Client: A loop glutamate on my target, the small subunit of acetolactate synthase 2 from Gammaproteobacteria, sits between both chains of an antibody Fv.

Target: MKHTLFIVAKQRPEVLERLLRVTRHRGFSIINMQVHLNDEGLIEVNMQVQSARAVTLLSNQLDKLIDVTCCEVLNNANSAHCANE

Starting Fv: VH: EVQLQESGPSLVKPSQTLSLTCSVTGDSITLDYWSWIRKFPGNKLEYMGYISTDGDTYYHPSLKSRISITRDTSKNQHYLQLSSVTTEDTATYYCANAMRRYWGEGTLVTVSA VL: DIVLTQSPATLSVTPGDSVSLSCRASQSISRKLHWYQQKSHESPRLLIKYGTIRESGIPSRFSGSGSGTDFTLSINSVETEDFGMYFCQQSKNLPYTFGGGTKLEIK

Predicted starting complex, target first:
């Protein structure tokens, strides 16, 4: 089952590594990932993941991370972006 | 938990400099971006600019010749200065954090002779 | 600058009605549209971020939809505390801009 996550986090040195570690630990494979630093010092992440597990196991855990300010599961039509466009 | 409070004079004469202080409690000002936003009579909001975690600033182009946003990290405060004010600068001034999740109470500044 | 046009300017309703507020951007802003409520004598309050994401503590009767240029704030079964001003704001390009607001008032 494939899902797209939209995540916003404060830019900290370790935040991206922590995001990836939790994703791996919860048993989700990353298919693609786009990261954009916005004008307000926030990292906007679009991440497509695949697993047999329920995606809420991952999204709930990511939402609990200290530097994560939001985490939402999108349908595939909405995966297109928080890009600069 | 995070609280912001604006302070400064409520009345400023034309051609003077408007100076406001935003006092922040519950978070360090070095860990977020801090913005000034004003609301004119008639409910028009204008984003004025910000100061970043590193102290870099952005200013609205229409204000760039008159605006200064600075900070004092030891007092956990940031400041707005707007020079050469006119009656068109009469507004309620707010400070806010990056996502505008936290706002100050706002302070009305009237520019009048 | 990106212009945000809110409509209607005023919306008069009875408590219990469901309403939709419109915000249109002059160019695509992707999902970088945020909604605020401002009651009399209060500071703005963030309701919806990134078009659809409800801020923590915001009642579930508030929802956002849309992307690109057309965005909607919906209030399902308006309550008396919901009357006030509603503003949209874009964070796609500096300078960030606000819409002109919609006043939600009792009929």

Consultant: That is target Glu40, which forms a salt bridge with heavy-chain Arg100. Nearby, the target's strands present Phe6 and Glu44 to the light chain. Numbering is sequential along each chain. All structures and outcomes here are predictions, untested by experiment.

Client: Is the light-chain S91N variant affinity-enhancing, affinity-reducing, or neutral?

Consultant: Affinity-enhancing, as predicted. In CDR-L3, serine has no stable partner, while asparagine grazes target Asn38 and Glu40. The heavy-chain Met99 backbone gains a hydrogen bond to target Glu40, and light-chain Tyr50 settles against target Glu44, so the benefit may be indirect. This variant becomes the parent for the next swap.

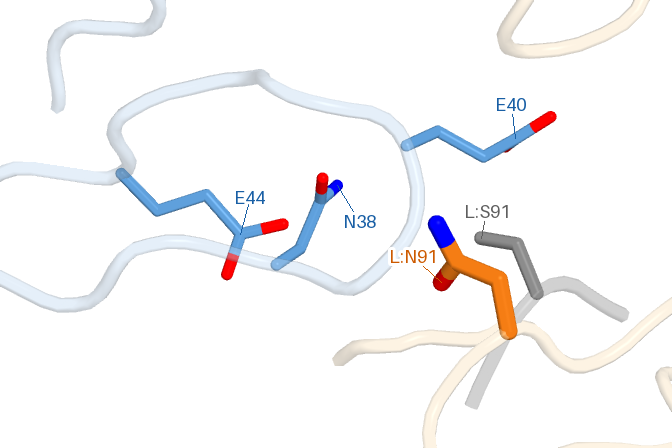
Light-chain S91N, with the old side chain gray, the new one orange, and target Asn38, Glu40 and Glu44 blue. The close-ups each come from a single predicted structure, whose polar contacts are dashed; the text goes by what most predictions agree on, which may be fewer bonds.

Client: True or false: light-chain R31Y would outperform the parent.

Consultant: True, it is expected to bind better. In CDR-L1, arginine rests against target Phe6. Tyrosine keeps that contact, adds target His81 and hydrogen-bonds to target Glu44. Its ring plausibly suits those aromatic neighbours. The swap is kept.

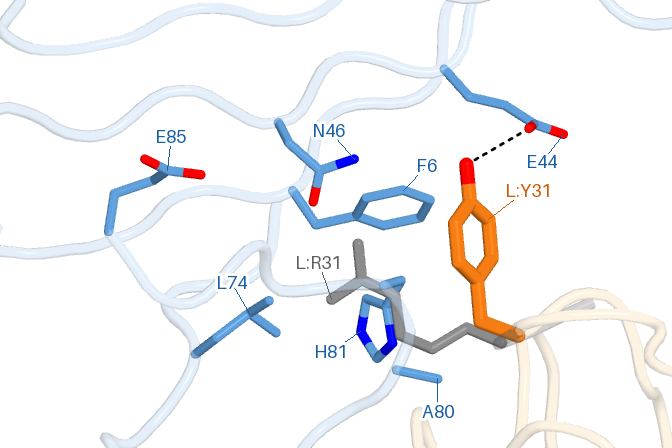
Light-chain R31Y with target Phe6, Glu44 and His81.

Client: How does light-chain I53P alter the interaction?

Consultant: The predicted interaction is greatly diminished. This CDR-L2 isoleucine lies against target Phe6, Cys70 and Glu72; with proline, the complex cannot be placed reliably. Proline may sacrifice that packing and constrain the loop. Isoleucine stays.

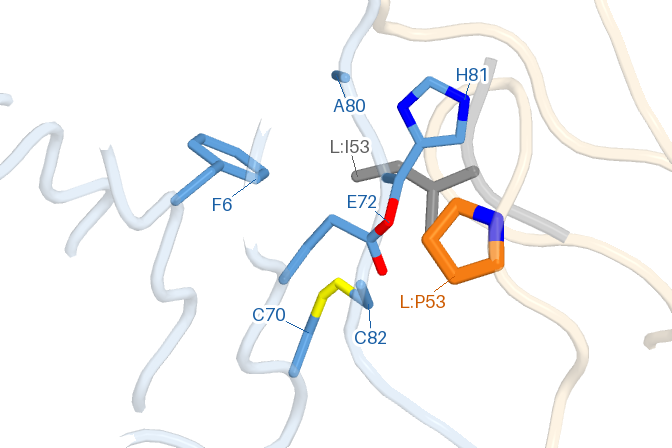
Light-chain I53P with target Phe6, Cys70 and Glu72.

Client: Does heavy-chain Y50R compromise recognition?

Consultant: No, modelled recognition is about the same. Either CDR-H2 side chain hydrogen-bonds to the backbone of target Asp39, which may be enough, although arginine loses the packing against target Glu40. The heavy-chain Leu31 backbone also trades a bond to target Lys10 for one to Arg12. The parent stands.

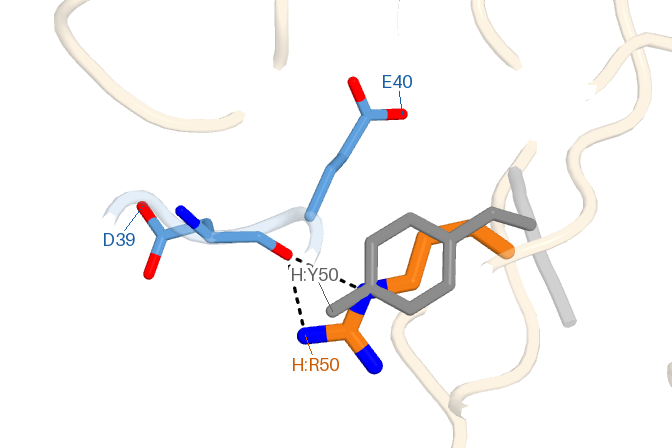
Heavy-chain Y50R with target Asp39 and Glu40.

Client: Tag light-chain I53W as better, worse or a tie.

Consultant: Far worse, by prediction. Isoleucine's fit against target Phe6, Cys70 and Glu72 gives way to an uncertain arrangement. Taken with proline, this suggests that shape matters beyond hydrophobicity, with tryptophan probably too bulky. The swap is dropped.

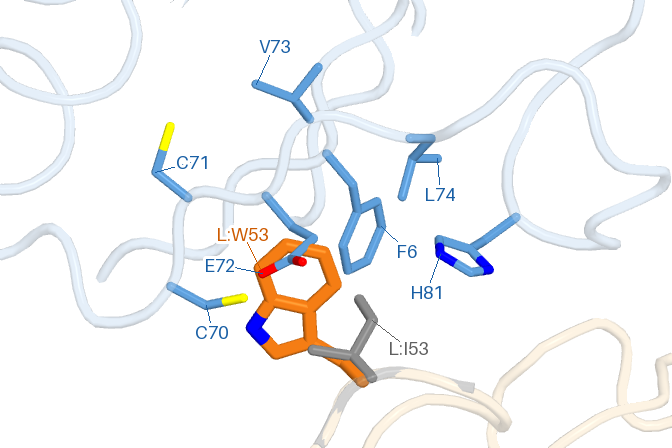
Light-chain I53W laid onto the parent's pose, with target Phe6, Cys70 and Glu72.

Client: Quick check on light-chain Y31G: gain, loss, or wash?

Consultant: A large predicted loss. Glycine gives up the packing against target Phe6 and the bond to Glu44, and only brushes His81. Losing the ring probably leaves that surface uncovered, and may loosen the loop. Tyrosine stays.

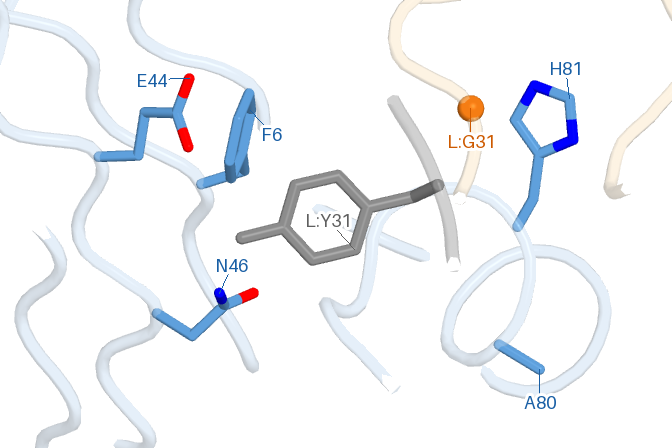
Light-chain Y31G with target Phe6, Glu44 and His81.

Client: How would you classify light-chain Y31F?

Consultant: Neutral for computed affinity. Phenylalanine loses target Phe6 and Glu44 but lies against Ala80 and His81. Light-chain Thr52 gains a bond to target His81 and light-chain Lys92 meets target Glu85, while heavy-chain Leu31 loses its bond to target Lys10. The ring seems to matter more than the hydroxyl, though the new contacts may compensate. The parent keeps tyrosine.

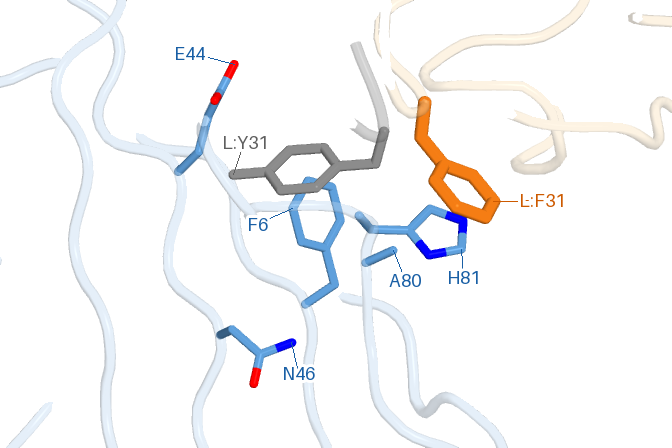
Light-chain Y31F with target Phe6, Ala80 and His81.

Client: True or false: heavy-chain A98M would beat the parent.

Consultant: False, it is predicted to underperform badly. This CDR-H3 alanine sits against target Glu40, and methionine yields no dependable complex. Both antibody chains crowd around that glutamate, so there may be no room for a longer side chain. Alanine stays.

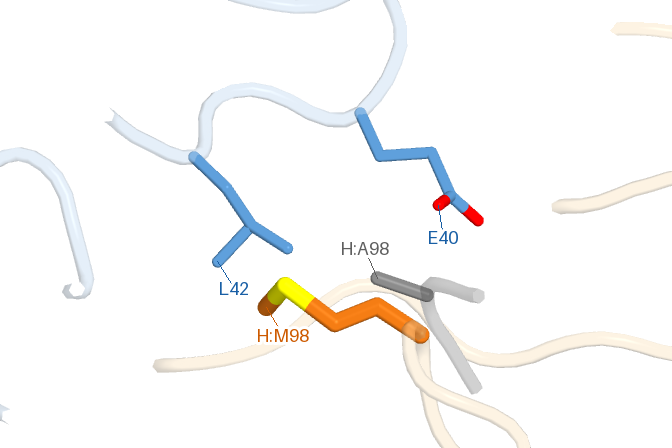
Heavy-chain A98M with target Glu40 and Leu42.

Client: What does light-chain K32W do to the interaction?

Consultant: It is sharply diminished in the model. The CDR-L1 lysine forms a salt bridge with target Glu44; with tryptophan, the binding arrangement is unresolved. A bulky neutral ring cannot replace that charge pairing, which is a likely cause. The parent is unchanged.

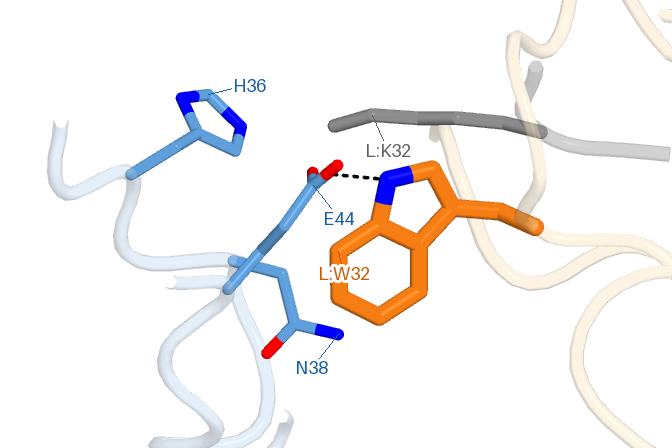
Light-chain K32W with target His36, Asn38 and Glu44.

Client: Does light-chain K32R compromise recognition?

Consultant: No, predicted recognition improves. Arginine keeps the salt bridge to target Glu44, adds one to Glu85 and leans on His36. Its broad, charged tip seems able to span both acids. Light-chain Tyr31 shifts its hydrogen bond from target Glu44 to Asn46, and the heavy-chain Leu31 backbone gains one to target Arg12. This is the new parent.

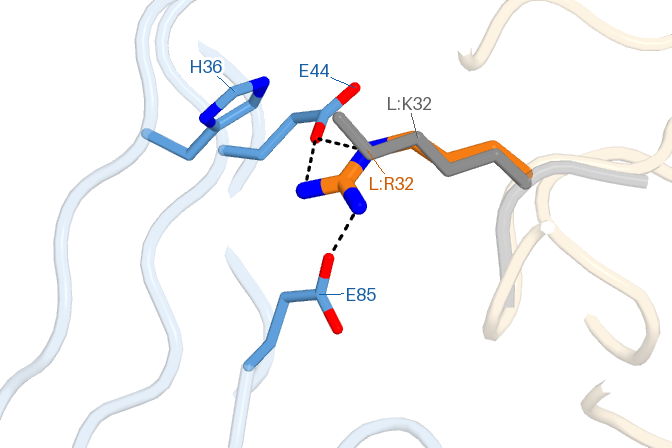
Light-chain K32R with target His36, Glu44 and Glu85.

Client: Better, worse or a tie for light-chain Y31E?

Consultant: Much worse, as modelled. Tyrosine now touches target Phe6, His81 and Glu85 and bonds to Asn46, whereas glutamate holds no lasting contact. Light-chain Tyr50 also loses its backbone bond to target His81. Besides lacking a ring, glutamate may be repelled by the target's nearby acids. It is not kept.

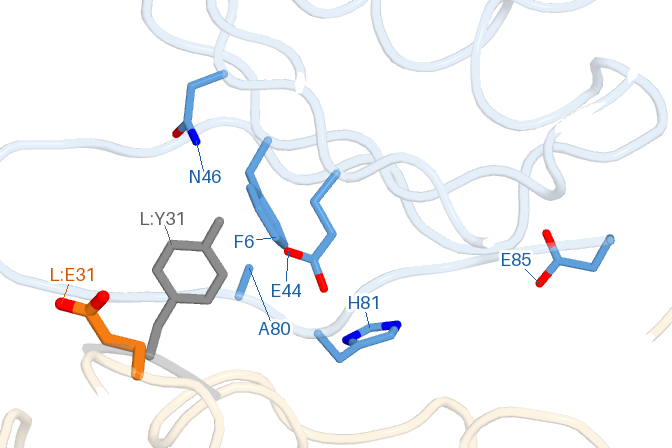
Light-chain Y31E with target Phe6, Asn46, His81 and Glu85.

Client: Heavy-chain D32L: gain, loss, or wash?

Consultant: A large computed loss. This CDR-H1 aspartate only skims target Lys10, yet leucine leaves no trustworthy placement. So light a contact doesn't explain the drop; charge attraction or loop shape might contribute. Aspartate stays.

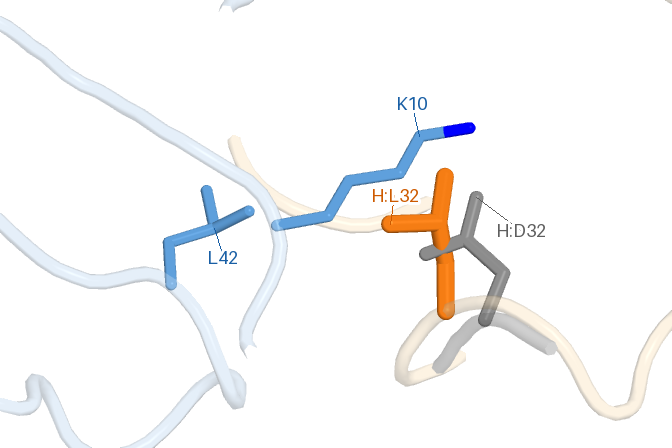
Heavy-chain D32L with target Lys10 and Leu42.

Client: Is heavy-chain L31V enhancing, reducing, or neutral?

Consultant: Neutral, by prediction. In CDR-H1, leucine makes backbone hydrogen bonds to target Lys10 and Arg12, and valine retains the one to Lys10. Contact through the backbone may be why a similar side chain is tolerated. The parent keeps leucine.

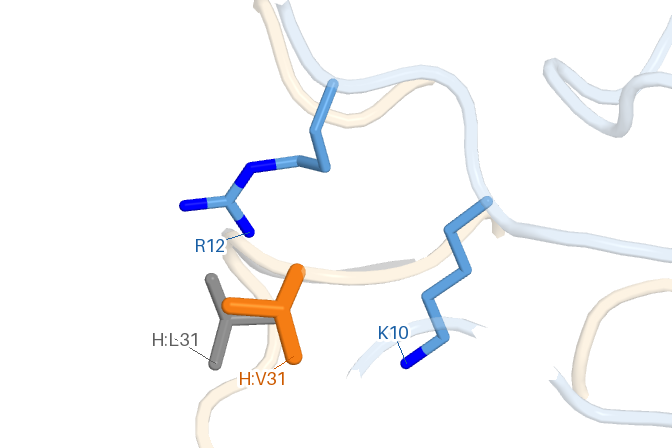
Heavy-chain L31V with target Lys10 and Arg12.

Client: True or false: light-chain Y50H would outperform the parent.

Consultant: False, it is expected to fall far short. This CDR-L2 tyrosine covers target Phe6, Val8 and Glu44, hydrogen-bonds to Glu44 and makes a backbone bond to His81. Histidine gives no convincing complex, perhaps because its smaller, more polar ring cannot both cover the patch and reach the acid. Tyrosine stays.

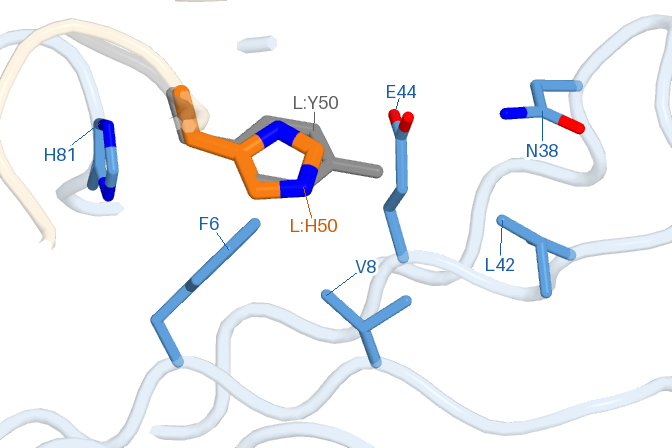
Light-chain Y50H laid onto the parent's pose, with target Phe6, Val8, Glu44 and His81.

Client: How does light-chain Y96M alter the interaction?

Consultant: The predicted interaction is diminished. Both CDR-L3 side chains rest against target Glu40, and light-chain Ile53 even gains contact with target His81. The contacts don't account for the loss, though a rigid ring may support the glutamate better than flexible methionine. The swap is dropped.

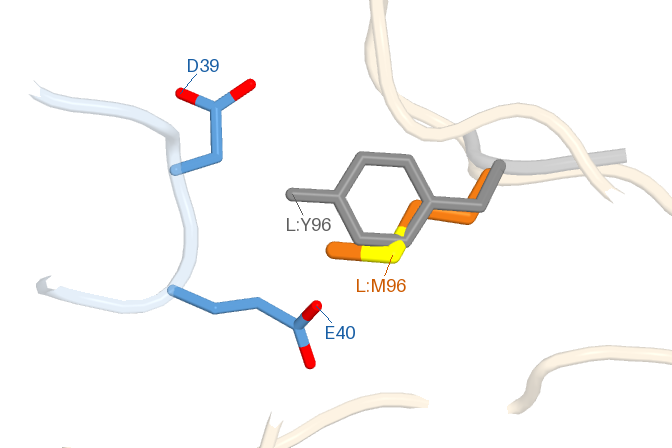
Light-chain Y96M with target Asp39 and Glu40.

Client: Which design comes out best overall?

Consultant: The one carrying light-chain S91N, R31Y and K32R. It is predicted to bind far better than the start, with a confidently modelled interface.

Final Fv: VH: EVQLQESGPSLVKPSQTLSLTCSVTGDSITLDYWSWIRKFPGNKLEYMGYISTDGDTYYHPSLKSRISITRDTSKNQHYLQLSSVTTEDTATYYCANAMRRYWGEGTLVTVSA VL: DIVLTQSPATLSVTPGDSVSLSCRASQSISYRLHWYQQKSHESPRLLIKYGTIRESGIPSRFSGSGSGTDFTLSINSVETEDFGMYFCQQNKNLPYTFGGGTKLEIK

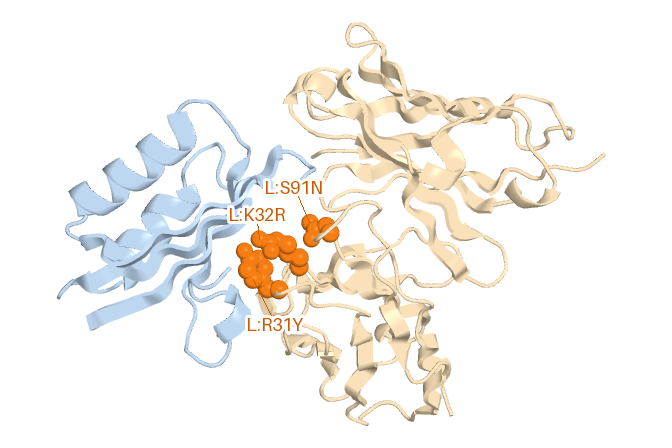
The final complex, with the target pale blue, the binder pale orange and the changed side chains as orange spheres.

Client: So what does this target want from a binder?

Consultant: The predictions favor positive charges facing its glutamates: heavy-chain Arg100 at target Glu40, and light-chain Arg32 between target Glu44 and Glu85. Around target Glu40, they favor small heavy-chain Ala98, aromatic light-chain Tyr96 and polar light-chain Asn91. Over target Phe6 and His81, they favor light-chain Tyr50, branched light-chain Ile53, and tyrosine or phenylalanine at light-chain 31.

Heavy-chain Y50R and L31V appear tolerated without benefit. The predictions argue against methionine at heavy-chain 98 or light-chain 96, leucine for heavy-chain Asp32, and, on the light chain, proline or tryptophan at 53, histidine at 50, tryptophan at 32, and glycine or glutamate at 31.